User: The target is a bacterial ABM domain-containing protein.

Target sequence: MFLVIWKFEINEKLQKEFEELYGQNGKWVKLFKNDNSYIKTELIKDISQPNIYVTIDHWKSKSIYEKFLKESKVQFEIIDQEGEGLTKSEIKIGWFETLENI

Starting nanobody, numbered sequentially along the chain: EVQLVESGGGLVQPGGSLRLSCAASGFNFKRYVMAWFRQAPGKEREFVAESEAYQPTKYGASVVGRFTMSRDDSKNTVYLQMNSLRAEDTAVYYCAAKSIHENSDDFDYWGQGTLVTVSS

Computed backbone of the complex, before any changes:
């Protein structure tokens, strides 16, 4: 299983808009669901720092995610630009693979 | 249309300094990794520097300590300050860009390049 993890510091006044865009019924998840290799997105919030959110995007493999990025570049960038004003910072935590048999 | 336009190349003496600029358009600049590469005649293209939002700037081993890359998001421009120039720094310098959402070593967009000549 392949994971893409992002950390966001949001604009405090736009919390609802951020959660709508990045949540299960948001445009990100709708775009990802068009690809059979997408599994799920977890949107989680730091209990101690209410402006800090993390997304964990689950995909079947790295190579399939890379293909998705290339094939969906235009729509991806449209949604990405729509969300830019909602955040003060966006930091890629990284790309991860689950360890099998551990 | 994506465009990357380098400027500031020229002839400079060894030990001298030069500042390159790359003006970008046609994409959301804040959402792109910007980089400098160089290619000397008859040699392979060499990584020089890379700038990504919220990340420390990365440098090639041959230029670390002498070159400084910076970015100005308000002007959609990156800079390469080149100090203590040497003859081996003579090359065509290219500006390149890729999305922060990609992890490929390949850059999608390239400028035409600007020539830097270090000559005594």
């Amino acid at each position: 299983m392949f994971l893409v993890i992002w950390k966001f510091e949001i604009n405090e006044k736009l919390q609802k808009e951020f959660e709508e865009l990045y949540g299960q019924n948001g445009k990100w998840v709708k775009l990802f669901k068009n690809d059979n290799s997408y599994i799920k997105t977890e949107l989680i919030k730091d209990i101690s720092q209410p402006n800090i959110y993390v997304t964990i995007d689950h995909w079947k493999s790295k190579s399939i995610y890379e293909k998705f990025l290339k094939e969906s570049k235009v729509q991806f960038e449209i949604i990405d630009q729509e969300g830019e004003g909602l955040t003060k910072s966006e930091i890629k935590i990284g790309w991860f693979e689950t360890l099998e048999n551990i | 249309e994506v465009q990357l336009v380098e400027s500031g190349g020229g002839l400079v003496q060894p030990g001298g300094s030069l500042r390159l600029s790359c003006a970008a358009s046609g994409f959301n600049f804040k959402r792109y990794v910007m980089a400098w590469f160089r290619q000397a005649p008859g040699k392979e293209r060499e990584f020089v520097a890379e700038s990504e939002a919220y990340q420390p700037t990365k440098y090639g081993a041959s230029v670390v300590g002498r070159f400084t890359m910076s970015r100005d998001d308000s002007k959609n421009t990156v800079y390469l300050q080149m100090n203590s120039l040497r003859a081996e720094d003579t090359a065509v310098y290219y500006c390149a860009a890729k999305s922060i959402h990609e992890n490929s070593d390949d850059f999608d967009y390239w400028g035409q390049g600007t020539l830097v000549t270090v000559s005594s």

Model: All structures and binding effects discussed here are computed, not measured.

User: What does p.Asn28Glu do in the binder's CDR1?

Model: It ranks worse than the starting design, which remains the current lead. Asn28 hydrogen-bonds to target Glu84, so glutamate may put two negative charges side by side. That is only an inference, as the candidate has no reliably modelled binding position.

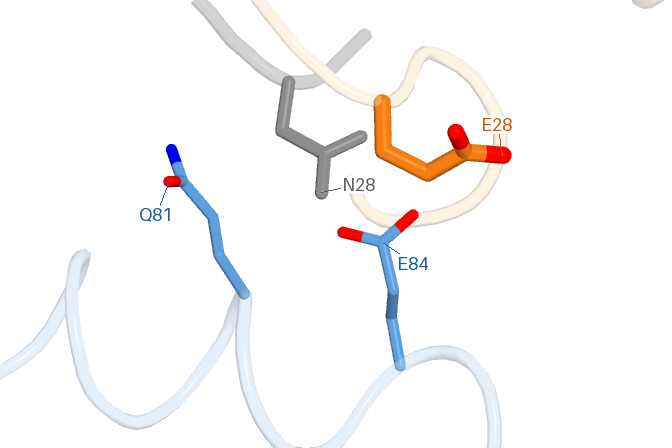
Binder p.Asn28Glu near target Gln81 and Glu84, with the old side chain gray, the new one orange and target residues blue. Throughout, dashed lines are the polar contacts of just the one model drawn; the text goes by what most predictions agree on, which may be fewer bonds.

User: What about p.Asn28Thr/p.Arg31Lys in the same loop?

Model: The pair is expected to hurt and is dropped. Besides altering the partner of target Glu84, it replaces an arginine that forms salt bridges with target Asp80 and Glu90. Lysine keeps the charge but may span two acids less easily. The new contacts are uncertain, and neither mutation can be singled out.

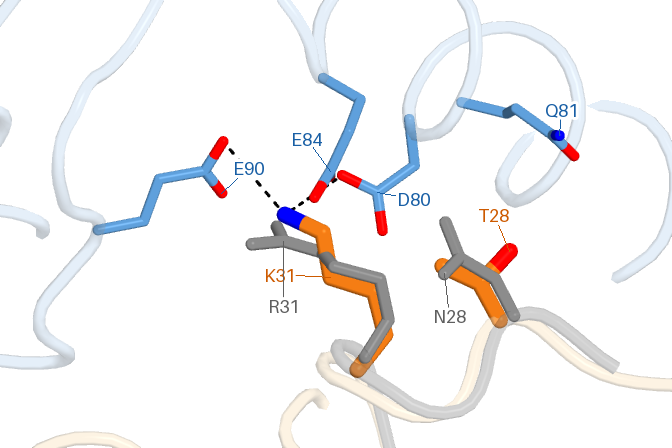
Binder p.Asn28Thr/p.Arg31Lys with target Asp80, Gln81, Glu84 and Glu90.

User: How does p.Gln55Arg fare in CDR2?

Model: It is expected to reduce affinity, so Gln55 stays. Glutamine only grazes target Ile91 and Lys92. A longer, positive side chain might be unwelcome beside that lysine, but the predicted complex is too uncertain to tell.

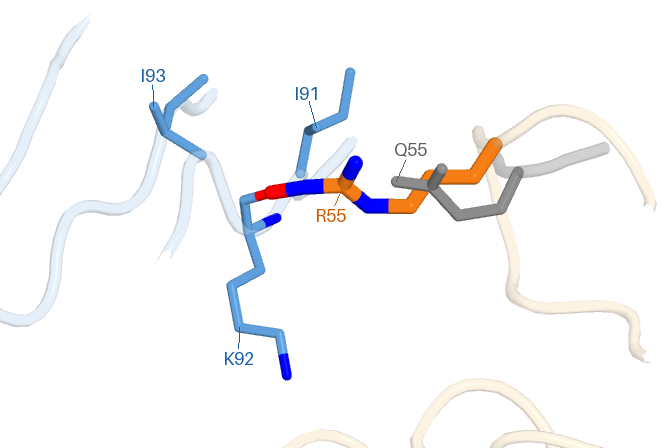
Binder p.Gln55Arg with target Ile91, Lys92 and Ile93.

User: And with a CDR3 mutation added, p.Gln55Arg/p.Phe107Tyr?

Model: This also ranks worse than the start and is set aside. Binder Phe107 has no consistent contact with the target, and the candidate cannot be placed reliably. Adding a hydroxyl there does not rescue Arg55.

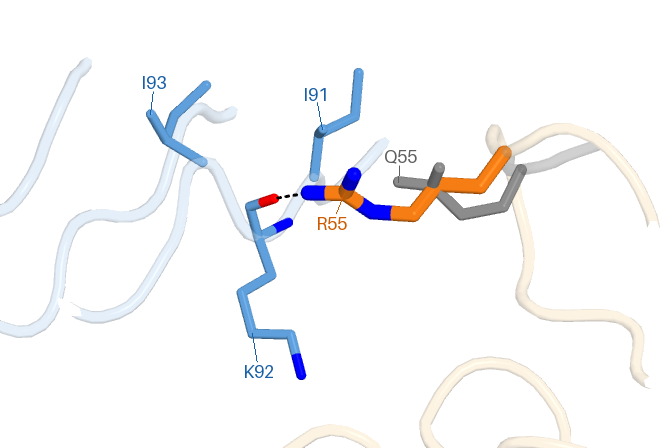
The binder's p.Gln55Arg beside target Ile91, Lys92 and Ile93.

User: What happens with p.His101Phe in CDR3?

Model: The modelled interface improves, making this the current lead. Both rings rest against target Trp6, Phe76 and Asp80, but phenylalanine gives up histidine's hydrogen bond to Asp80. Binder Tyr32 also loses its hydrogen bond to target Glu77, and binder Asp108 its salt bridge to target Lys73. A more hydrophobic ring in these aromatic surroundings apparently outweighs those losses.

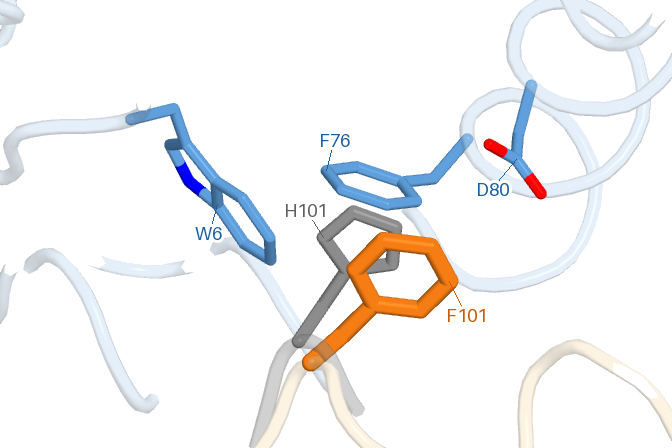
Binder p.His101Phe with target Trp6, Phe76 and Asp80.

User: Next door, what does p.Ile100Arg do?

Model: It is expected to enhance affinity and joins Phe101 in the current lead. Arginine retains isoleucine's packing against target Trp6 and its backbone hydrogen bond to target Lys92, while adding salt bridges to target Asp80 and Glu90. Its hydrocarbon stem seems to suit the ring, and its charged tip the acids.

Elsewhere, binder Lys30 gains a salt bridge to target Glu84 and binder Tyr32 re-engages target Glu77, while binder Arg31 and Tyr54 lose some contacts.

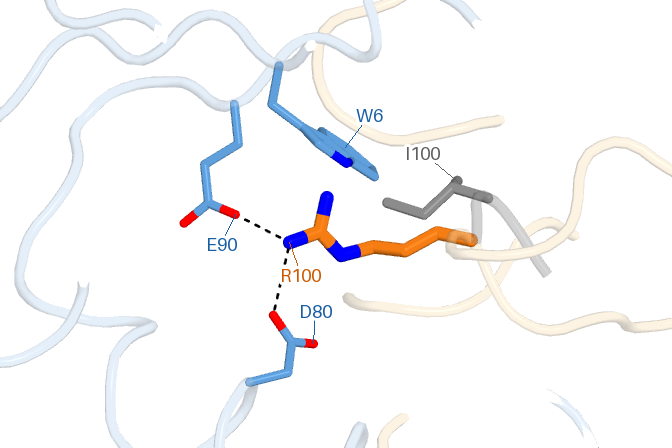
Binder p.Ile100Arg with target Trp6, Asp80 and Glu90.

User: And p.Ser104Asp, further along CDR3?

Model: It ranks about the same, so the current lead keeps serine. Neither side chain engages the target steadily, which probably explains why the added charge matters so little.

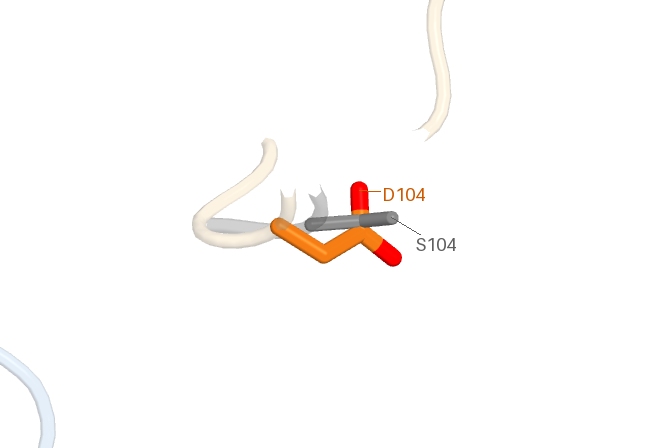
Binder p.Ser104Asp, with no target residue close enough to draw.

User: How about p.Glu52Met/p.Gln55Asn in CDR2?

Model: This candidate ranks better, and both mutations are carried forward. Glu52 has no lasting target contact, whereas Met52 lies against target Lys92. Asn55 replaces glutamine's glancing touch with packing against target Ile91 and a hydrogen bond to the backbone of Lys92. Binder Tyr54 regains a hydrogen bond to the target's Lys88 backbone, and binder Asn103 gains one to Lys92. The pair seems to fit this target strand more closely, though the credit cannot be divided.

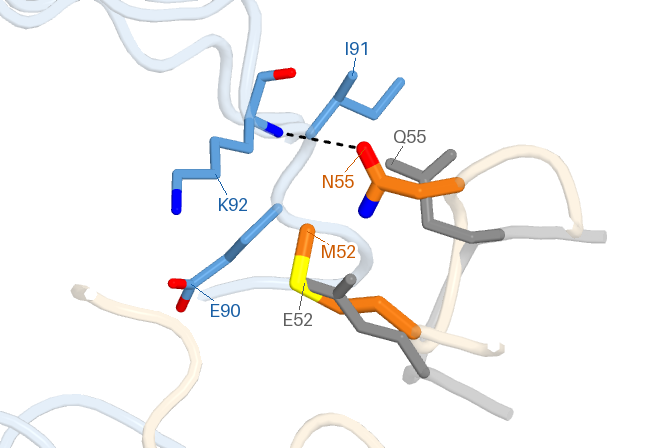
Binder p.Glu52Met/p.Gln55Asn with target Glu90, Ile91 and Lys92.

User: What does p.Asn28Thr do on its own?

Model: The modelled interface deteriorates, and Asn28 stays. Threonine hydrogen-bonds to target Gln81 instead of Glu84. Together with the glutamate result, this suggests that asparagine's neutral amide is the better match for target Glu84.

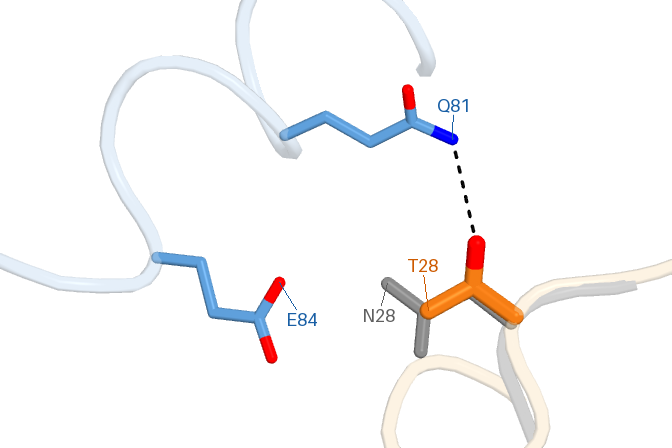
Binder p.Asn28Thr with target Gln81 and Glu84.

User: What if histidine returns, with p.Phe101His?

Model: The reversal is expected to hurt and is not kept. In the current lead, Phe101 nestles against target Trp6, Trp28, Phe76 and Asp80, while histidine retains only Trp28 and Phe76. A hydrogen bond gained between binder Tyr109 and target Lys73 apparently cannot offset the poorer packing.

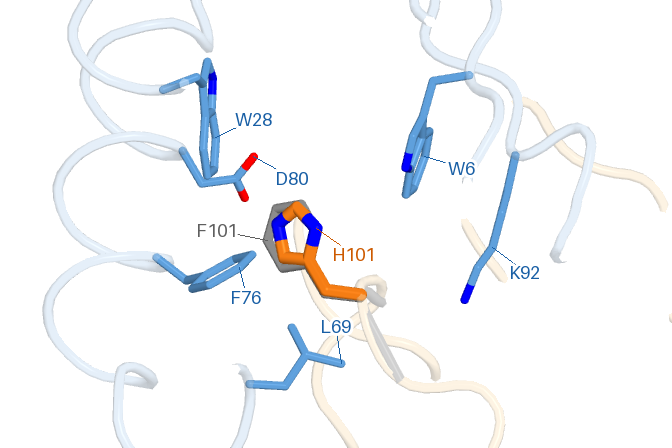
Binder p.Phe101His with target Trp6, Trp28, Leu69, Phe76, Asp80 and Lys92.

User: How does p.Arg31Leu/p.Asn55Pro fare, across CDR1 and CDR2?

Model: It ranks far worse, leaving the current lead unchanged. No dependable binding arrangement emerges, so the explanation rests on chemistry. Leucine cannot form Arg31's salt bridges to target Asp80 and Glu90. Proline lacks the amide of Asn55, which bonds to the target's Lys92 backbone, and may also distort the loop. Either or both could be responsible.

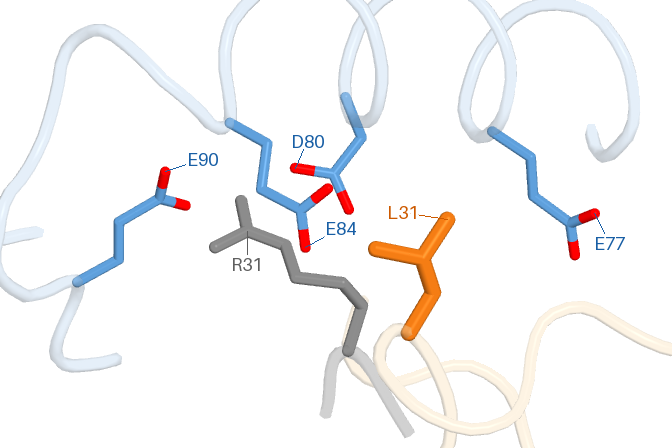
Binder p.Arg31Leu with target Glu77, Asp80, Glu84 and Glu90.

User: Back in CDR3, what about p.Arg100Pro?

Model: The modelled interface deteriorates sharply, so Arg100 stays. Packing against target Trp6 and the backbone bond to target Lys92 survive, but the salt bridges to target Asp80 and Glu90 disappear, probably the main cost. CDR1 contacts change too: binder Asn28 switches its hydrogen bond from target Glu84 to Asp80, and binder Arg31 and Tyr32 lose packing.

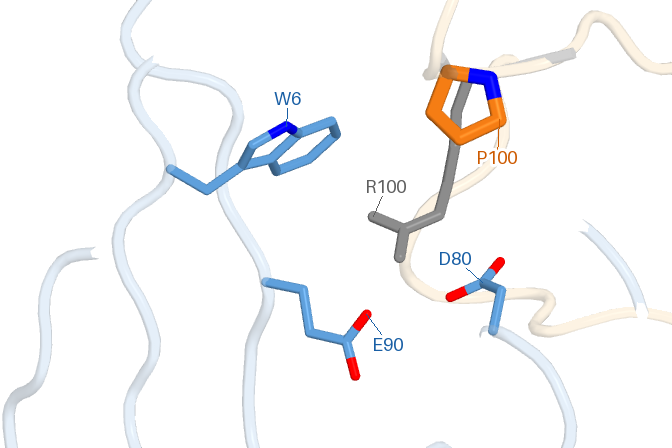
Binder p.Arg100Pro with target Trp6, Asp80 and Glu90.

User: And p.Arg100Tyr?

Model: That is expected to reduce affinity greatly and is dropped. Tyrosine keeps the contacts with target Trp6 and Lys92 and even hydrogen-bonds to Asp80 and Glu90, suggesting that a neutral hydroxyl is no substitute for a positive charge. Packing is also lost between binder Phe101 and target Trp6, and between binder Tyr32 and target Glu77.

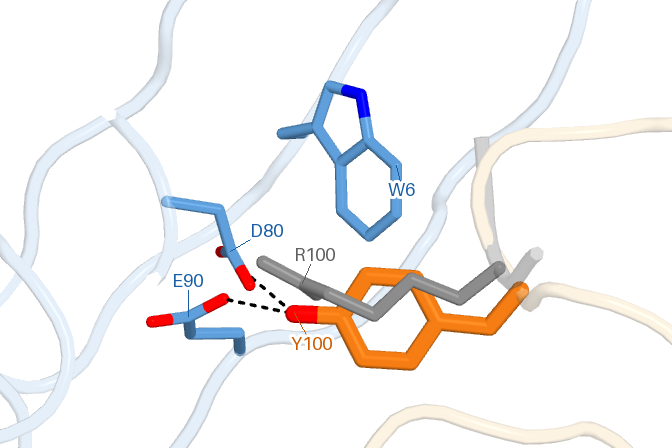
Binder p.Arg100Tyr with target Trp6, Asp80 and Glu90.

User: What about a small side chain, with p.Arg100Ser?

Model: Serine also ranks far worse than the current lead, which keeps arginine. Its contacts cannot be predicted with confidence, but it is uncharged and probably too short to cover target Trp6 while reaching the acids.

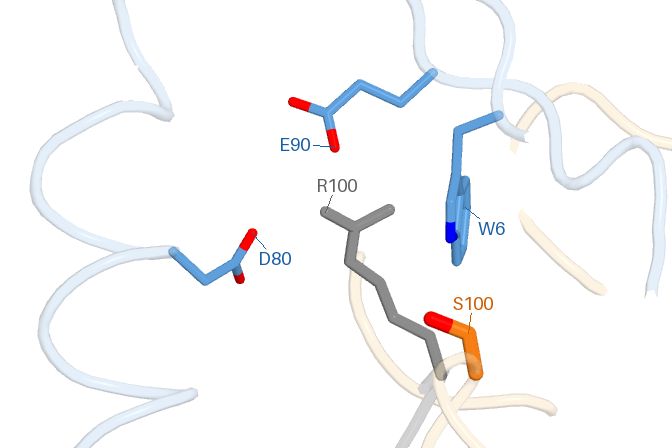
Binder p.Arg100Ser with target Trp6, Asp80 and Glu90.

User: What does p.Tyr54Trp do in CDR2?

Model: The ranking is essentially unchanged, and Tyr54 is retained. Either residue lies along target Lys88, Ser89 and Glu90 and hydrogen-bonds to the Lys88 backbone. The larger ring appears to add nothing.

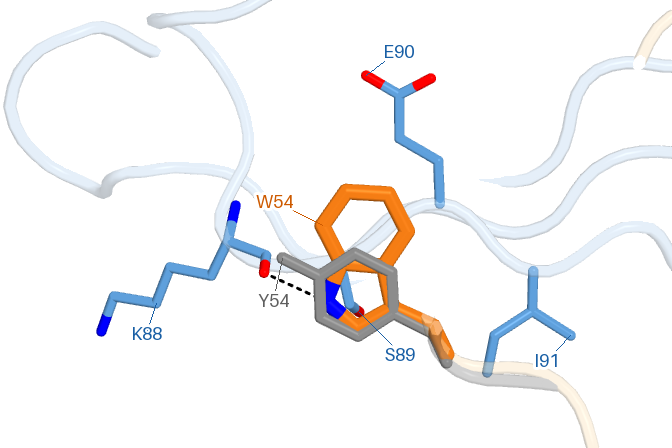
Binder p.Tyr54Trp with target Lys88, Ser89, Glu90 and Ile91.

User: How about p.Phe101Met in CDR3?

Model: It is expected to hurt, so Phe101 stays. Like histidine in this background, methionine touches target Trp28 and Phe76 but loses Trp6 and Asp80. Hydrophobicity alone seems insufficient, and phenylalanine's broad, flat shape probably matters too.

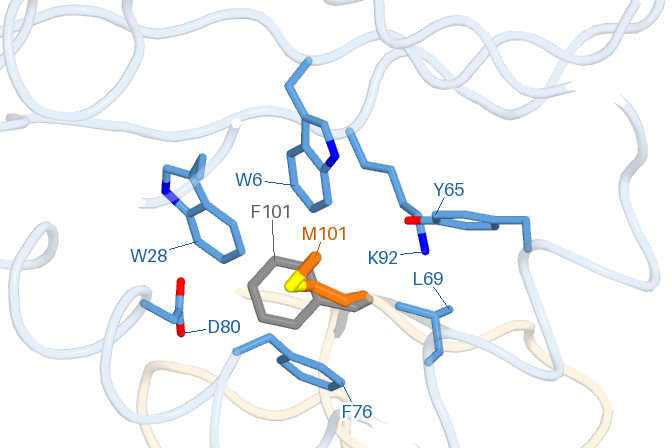
Binder p.Phe101Met with target residues including Trp6, Trp28, Phe76 and Asp80.

User: Which design comes out best overall?

Model: The one carrying p.Glu52Met/p.Gln55Asn/p.Ile100Arg/p.His101Phe. It ranks far better than the start, and its interface is predicted with confidence.

Final sequence: EVQLVESGGGLVQPGGSLRLSCAASGFNFKRYVMAWFRQAPGKEREFVAESMAYNPTKYGASVVGRFTMSRDDSKNTVYLQMNSLRAEDTAVYYCAAKSRFENSDDFDYWGQGTLVTVSS

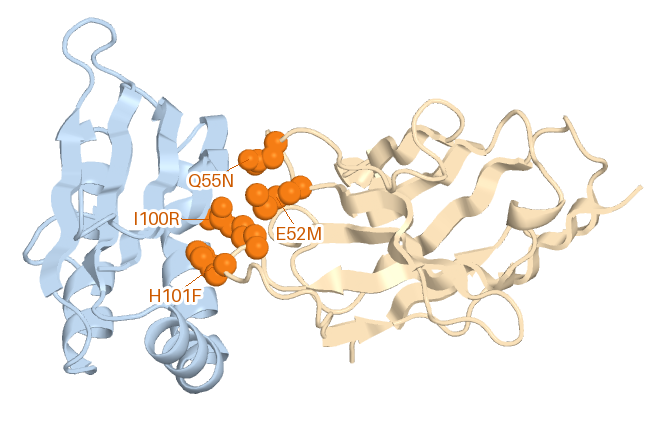
The whole final complex, with the target pale blue, the binder pale orange and side chains that differ from the start as orange spheres.

User: What does this target want from a binder?

Model: The predictions favor positive charge beside a nonpolar ring in CDR3. Binder Arg100 pairs with target Asp80 and Glu90, as does binder Arg31 from CDR1, while binder Phe101 fits against target Trp6, Trp28 and Phe76.

Along the target strand from Lys88 to Lys92, they favor binder Met52 and Asn55 together, plus a hydrogen-bonding aromatic at 54, either tyrosine or tryptophan. On the helical side, binder Asn28 is the preferred partner tried for target Glu84. Binder Tyr32, Asn103 and Asp108 contact target Glu77, Trp95 and Lys73 respectively, though no mutation tests them.

Above all, the predictions argue against proline, tyrosine or serine at binder position 100, and against Leu31 combined with Pro55. They also disfavor histidine or methionine at 101, glutamate or threonine at 28, and arginine at 55.